# Fitting a nanobody to a Colwellia PDZ domain

This site, on a PDZ domain-containing protein from an unclassified Colwellia, poses a mixed chemical problem. A binder has to satisfy exposed backbone, cover a hydrophobic hollow between strand and helix, and accommodate nearby lysines. Nothing here has been made or assayed: structures and binding outcomes alike are computed.

The target: MQYRKKLVILLFVLFSVNSFAGDKKIKIGVTWDYTASGFFSPEVDELIVNKVIANSPAEKAGLKVGDKVLSLEGCNIPGCPASKVKGYLKSDSGTELHLVIENNKGVVENLMITVG

The starting nanobody: QVQLQESGGGLVQAGGSLRLSCAVSGSISSVKDMDWYRQAPGKQRELVASLFVGIGTDYADSVKGRFTITRDNAKNTVYLQMNSLKPEDTAVYYCHADNGFDSVYVGEDDYWGQGTQVTVSS

A model of the two together, with the target as the first chain:
């Protein structure tokens, strides 16, 4: 007996006007511990991964809790201005961010995160 | 969610002073840094002042020495003290907050107030 179900249920549905308050799509999926210094135009001294959200772009790129960022888009840490770090980490969806990190075993790795 | 409510705008003569306030409510623990932006008619919105909590401040060159951003943690309020005002400071001023460097969910990285008008007459 041959069986072929392709059903399209129709679905209309409907709509929602239930507003979505914005889908909860993961952007990078990371939170940071950081320090910075300089009274005016601060520079980042240390940027360390605090949390990585499961199934996030950060996790897929291999970023792990405790990783220390040495460079973000070629901007070296320590020394990168805080405003530049923020701009990179708040980049639009689809942006490829290149990081150099040192993991907690002291190994330096190059990672690329595609912002979600 | 976080809500931002600006107040303190108005009409002032050139050379005068105004203090804008931005009250922060809601999920306040997700707010790490605060900024003020402004937008004059026909111009792009521009950053005026930033406060990086626990670190320091940054200002646009056009307002350095005249504007000061401060925060009152007990009131969950950020201020912009604007001194020596000039007609070119006329704009809608917007409070902005973000979670610092955190970038977790789309649409939850930052929050904006509704804006408050500042008009500086000559």

Numbering runs sequentially along each chain, without an antibody scheme. The binder's CDR3 follows target residues 25–32, CDR2 meets the loop around target Ser41, and CDR1 faces the helix bearing target Lys86. Each mutant is built on the incumbent, the best design so far, and compared with it.

## The CDR2 turn and the CDR3 backbone

How would p.Gly56Asp change the interaction with the target? It likely wouldn't, by prediction. Either residue only grazes the target near Phe39. The pose shifts: binder Thr57 loses its backbone bonds to target Phe39 and Ser41, while a new salt bridge from binder Asp109 to target Lys90 perhaps compensates.

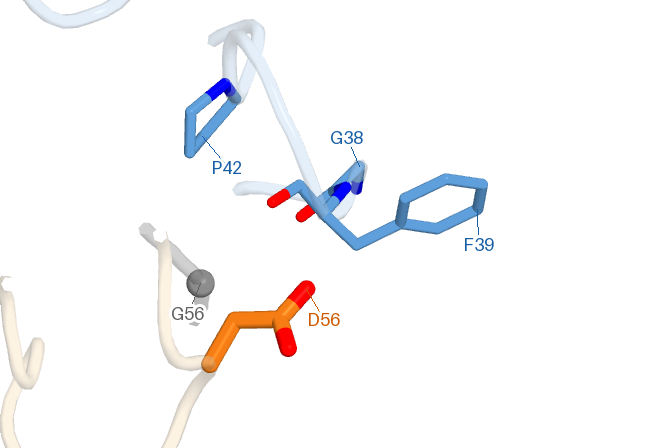
p.Gly56Asp beside target Gly38, Phe39 and Pro42, with the old side chain gray, the new one orange and target residues blue. These views use one predicted model apiece and draw its polar contacts as dashes; the description keeps to bonds found in a majority of the models.

Is p.Ser103Met/p.Val104Leu deleterious to binding? No, it is predicted to be neutral. Met103 trades serine's hydrogen bond to the target's Leu89 backbone for packing on Lys27 and Lys90, and Leu104 reaches target Gly29 through Thr31. Both keep their backbone pairing, which may matter more than added bulk.

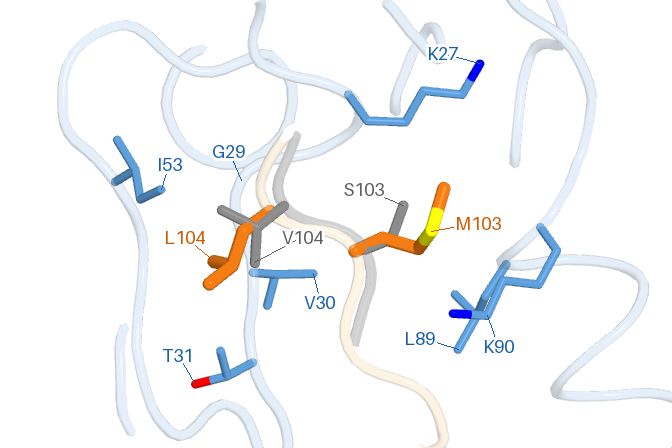
p.Ser103Met/p.Val104Leu with target Lys27, Val30, Thr31, Ile53 and Lys90.

How does p.Ser103Thr look for binding? Unremarkable, with predicted binding unchanged. Threonine retains a hydroxyl, the bond to target Leu89 and most of the backbone pairing.

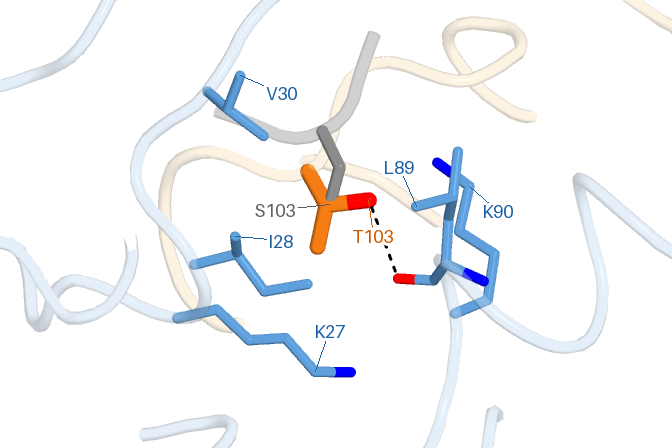
p.Ser103Thr with target Lys27, Ile28, Val30 and Leu89.

## The hollow and its rim

Following p.Phe101Lys/p.Ser103Tyr, how does the binder compare with the incumbent? It is predicted to bind worse. Phe101 fills the hollow lined by target Trp32, Tyr34, Val44, Leu47, Val85 and Leu89; lysine keeps only Tyr34, plausibly because a charge suits that lining poorly. Tyr103 also abandons the backbone pairing, so either mutation could be responsible.

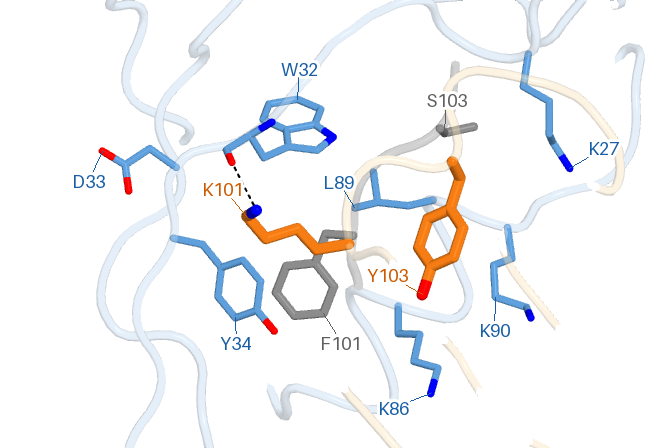
p.Phe101Lys/p.Ser103Tyr with target Trp32, Tyr34, Leu89 and Lys90.

Which direction does affinity move with p.Asp98Glu/p.Asp102Tyr? Downward, the prediction says. The longer Glu98 bridges to target Lys90 as well as Lys86, but Tyr102 loses aspartate's packing on target Thr31 and its hydrogen bonds to Trp32 and Lys90. Extra charge pairing apparently cannot cover that loss.

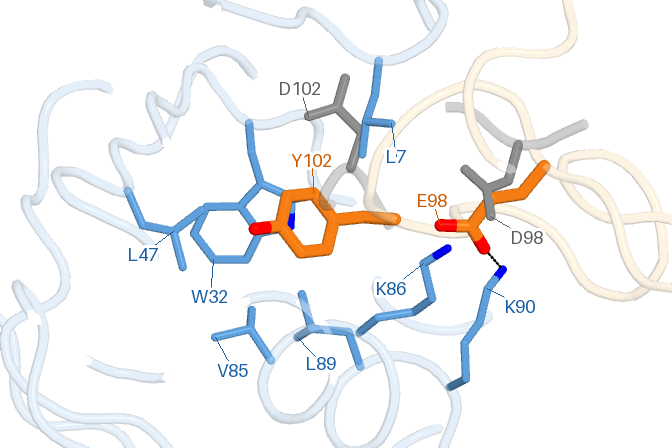
p.Asp98Glu/p.Asp102Tyr with target Trp32, Lys86, Leu89 and Lys90.

Does p.Asp33Gly/p.Phe52Tyr raise, lower or preserve binding? It lowers predicted binding. Glycine gives up the salt bridge to target Lys86, and Tyr52 merely brushes target Tyr34, where phenylalanine rested on Pro42, Ala82 and Ser83. The pose shifts and CDR2 loses its hydrogen bonds to target Phe39 and Ser41.

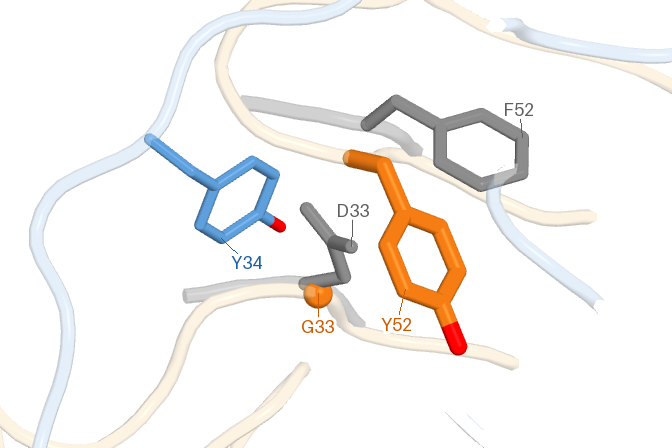
p.Asp33Gly/p.Phe52Tyr near target Tyr34, with the old binder overlaid on the new pose.

## The Ser41 loop and the strand edge

How would p.Asp58Gly/p.Ser103Thr change the interaction? It is expected to weaken it. Thr103 behaves as it did alone, when it was neutral, which points to Gly58. Without a side chain, that position neither packs on nor hydrogen-bonds to target Ser41, and new contacts with target Ser83 and Lys84 seem insufficient.

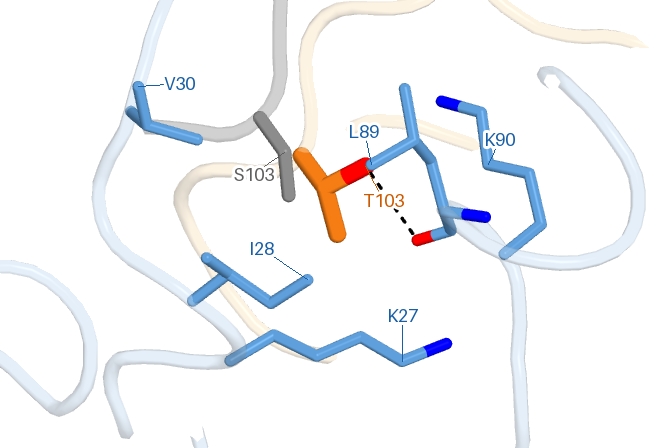
p.Ser103Thr with target Lys27, Ile28, Val30 and Leu89.

Is p.Asp102Leu/p.Ser103Asn deleterious? Yes, according to the prediction. In a shifted pose, Leu102 settles against target Trp32 and Val85, which binder Phe101 relinquishes, and Asn103 loses the backbone pairing. The leucine may be competing for the hollow and pulling the loop out of register.

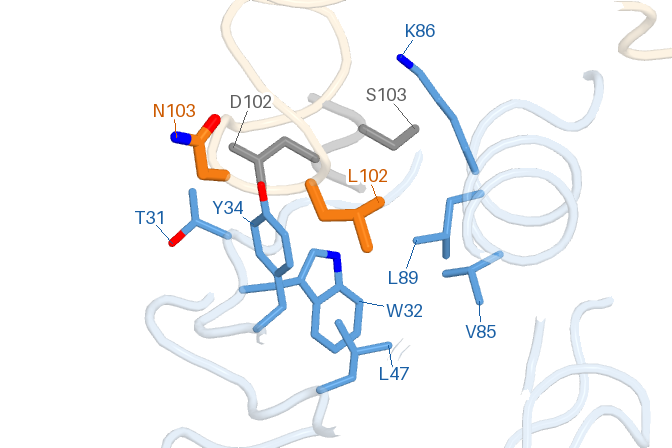
p.Asp102Leu/p.Ser103Asn with target Thr31, Trp32, Tyr34 and Val85.

How does p.Gly56Arg/p.Asn99Asp look? Poor; predicted binding deteriorates. Asp99 turns a glancing contact with target Lys90 into a salt bridge, while Arg56 only skims target Ala36 and Ser37. The cost may lie next door, where binder Ile55 leaves target Pro42 and binder Thr57 loses its bond to Phe39, though similar losses accompanied the neutral Asp56.

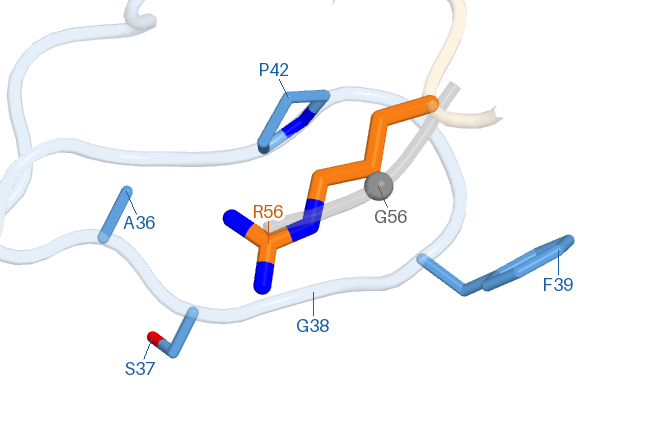
p.Gly56Arg with target Ala36, Ser37, Phe39 and Pro42.

Following p.Thr57Asn/p.Tyr59Phe, how does the binder compare? It is modelled to bind comparably. Asn57 keeps the bonds to target Phe39 and Ser41, which use only backbone atoms, and neither ring at 59 makes lasting contact.

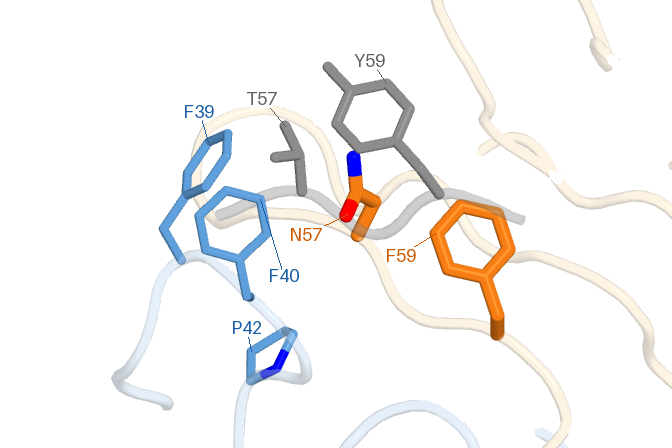
p.Thr57Asn/p.Tyr59Phe near target Phe39, Phe40 and Pro42.

Which way does affinity move with p.Ser103Thr/p.Tyr105Met? Nowhere; the predicted affinity stays put. Thr103 again preserves the pairing, and Met105 lies against target Lys24 and Ile26 as tyrosine did, suggesting that no ring is needed there.

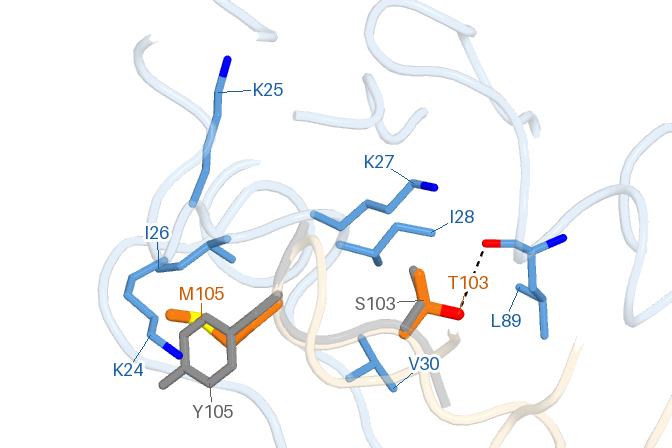
p.Ser103Thr/p.Tyr105Met with target Lys24, Ile26, Ile28 and Leu89.

Does p.Asp58Arg/p.Ser103Phe raise, lower or preserve binding? It lowers it, as computed. Arg58 leaves target Ser41 for Phe39, while Phe103 leans on the target helix and loses its pairing with Gly29 and Val30. The pose shifts and binder Thr57's backbone bonds break, so both regions suffer.

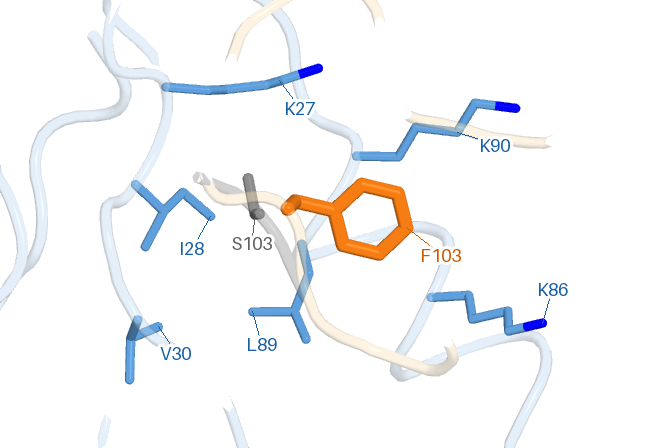
p.Ser103Phe with target Ile28, Val30, Lys86, Leu89 and Lys90.

How would p.Phe52Ile/p.Asp102Gly change the interaction? It would weaken it greatly, by prediction. No reliable pose emerges, so new contacts cannot explain the result. The pair removes both the ring against target Pro42 and the side chain against target Thr31, and glycine may also loosen CDR3.

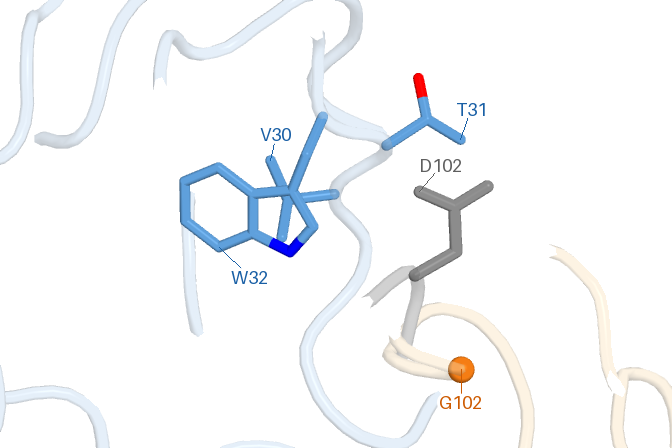
p.Asp102Gly near target Val30, Thr31 and Trp32.

Is p.Asp58Thr/p.Val106Ile deleterious? No, it is computed to be neutral. Thr58 loses the hydrogen bond to target Ser41 but packs there and on Pro42, so a compact side chain may be enough. Ile106 repeats valine's contacts with target Lys25 and Lys27.

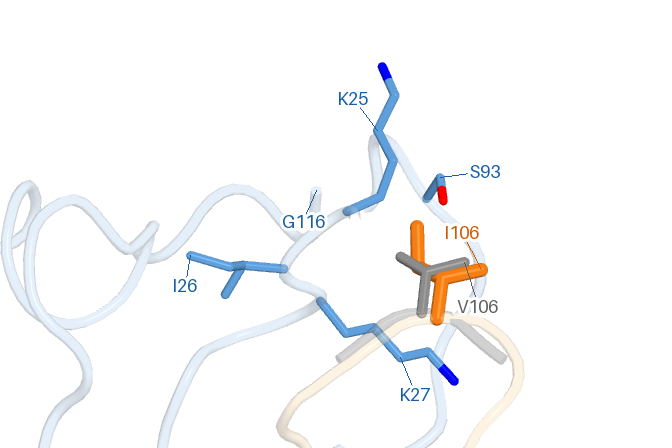
p.Val106Ile with target Lys25, Ile26 and Lys27.

## The face of the helix

How does p.Phe101Tyr look for binding? Promising: predicted binding improves, and this mutant becomes the incumbent. The ring stays in the hollow and gains a hydrogen bond to the backbone of target Ala82. That bond plausibly outweighs the lost packing on target Leu47 and Ala82 and binder Ser103's lost bond to Leu89.

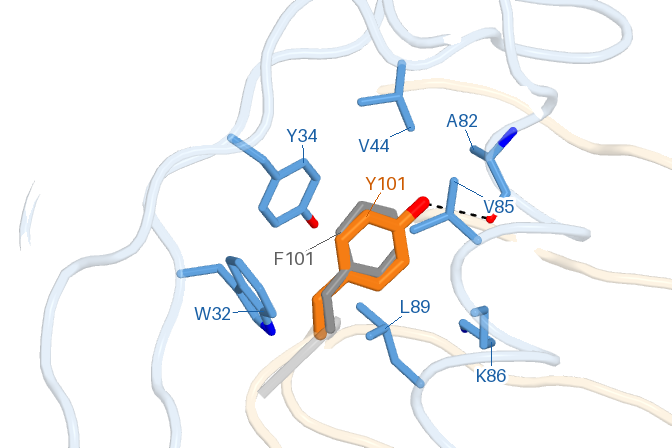
p.Phe101Tyr with target Trp32, Tyr34, Val44, Ala82 and Val85.

Following p.Tyr101Phe/p.Asp110Arg, how does the binder compare? It is predicted to bind better and takes over as incumbent. Phe101 recovers its original contacts, leaving Arg110 as the only difference from the start and thus the likely source of the gain. Where aspartate hardly reached target Lys90, arginine packs against it and hydrogen-bonds to its backbone, despite their like charges. Binder Asn99 also gains a bond to Lys90.

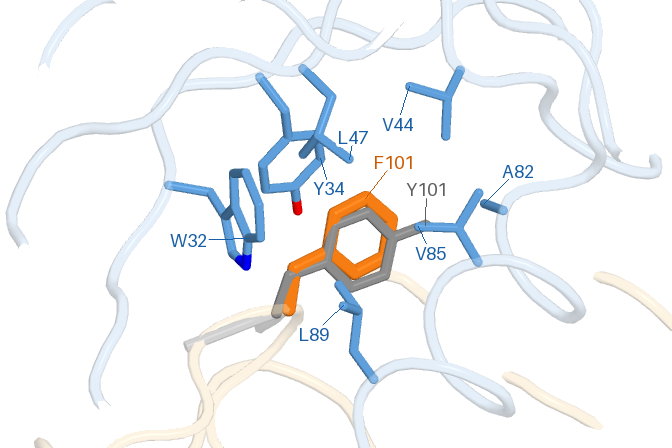
p.Tyr101Phe with target Trp32, Tyr34, Leu47, Ala82 and Leu89.

Which direction does affinity move with p.Asp35Tyr? Sharply downward, in the prediction. The binder's salt bridge from this position to target Lys86 becomes a plain hydrogen bond, and binder Asp58 loses a bond to target Ser83. A compact negative charge seems to fit here far better than a bulky neutral ring.

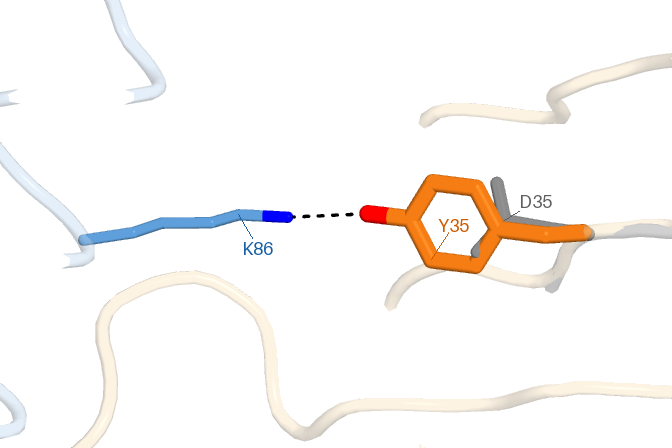
p.Asp35Tyr beside target Lys86, with the old binder overlaid on the new pose.

Does p.Asp58Arg/p.Asp98Asn raise, lower or preserve binding? It lowers predicted binding by a wide margin. Arg58 exchanges target Ser41 and Ser83 for the backbone of Phe40. Asn98 can only hydrogen-bond to target Lys86, and binder Asp35 loses its salt bridge too. Stripping that lysine of charged partners probably hurts, though the arginine may share the blame.

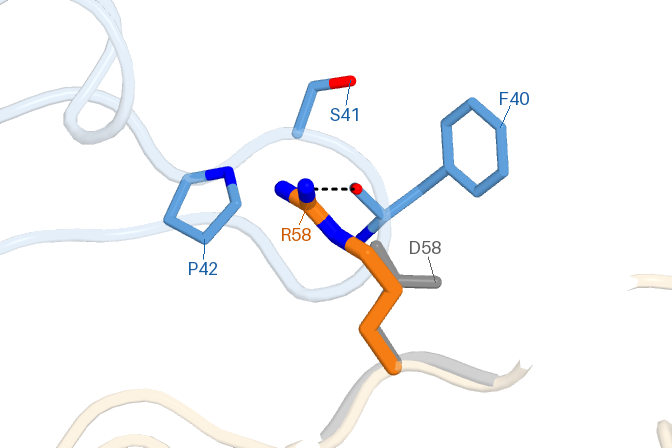
p.Asp58Arg near target Phe40, Ser41 and Pro42, with the old binder overlaid on the new pose.

How would p.Asp33Phe/p.Asp102Ser change the interaction? It is predicted to strengthen it, and both mutations are kept. Phe33 replaces a salt bridge with packing on target Ala82 and Lys86, perhaps affordable because binder Asp35 and Asp98 still meet that charge. Ser102 drops the bond to target Trp32 but keeps the contacts with Thr31 and Lys90. Binder Phe52 also gains target Tyr34 and Ala36, and neither mutation can be credited alone.

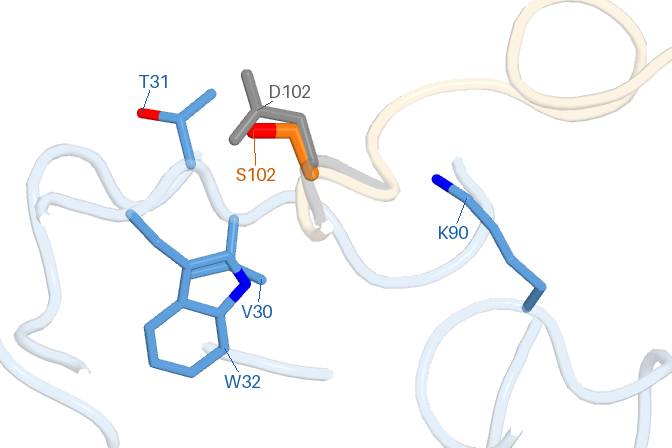
p.Asp102Ser with target Val30, Thr31, Trp32 and Lys90.

## What this target wants

The best design overall carries p.Asp33Phe/p.Asp102Ser/p.Asp110Arg. It has a confidently modelled interface and is predicted to bind far better than the start.

Its sequence: QVQLQESGGGLVQAGGSLRLSCAVSGSISSVKFMDWYRQAPGKQRELVASLFVGIGTDYADSVKGRFTITRDNAKNTVYLQMNSLKPEDTAVYYCHADNGFSSVYVGEDRYWGQGTQVTVSS

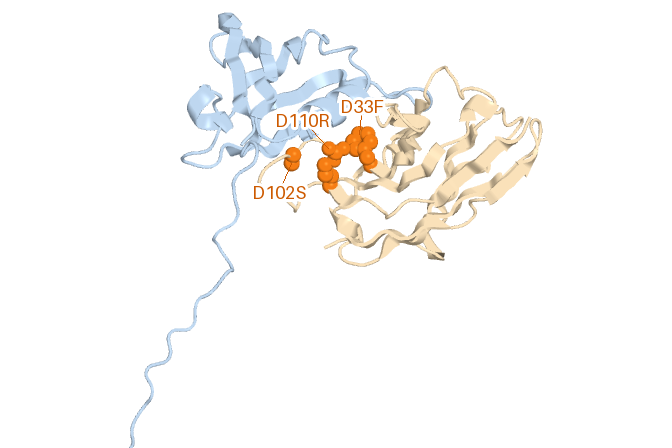
The final complex, target pale blue and binder pale orange, with side chains that differ from the start as orange spheres.

The predictions favor an aromatic ring, phenylalanine or tyrosine, at binder position 101 to fill the hollow, followed by an intact backbone pairing from 103 to 106. Serine, threonine or methionine suits 103, and 104 to 106 accept modest hydrophobic swaps. Position 102 appears to want a small polar side chain.

Along the helix, they favor acids at binder 35 and 98 for target Lys86, Phe33 (modelled only alongside Ser102) against the same lysine, and Arg110 for the backbone of target Lys90. In CDR2, they favor keeping Phe52, the backbone bonds at 57, and aspartate or threonine at 58.

The clearest thing to avoid is tyrosine at 35. Lysine at 101, aromatics or asparagine at 103, glycine or bulk at 102, and glycine or arginine at 58 also look unfavorable, though each appears only in double mutants. An added salt bridge is no guarantee of a predicted gain when packing or backbone bonds are lost elsewhere.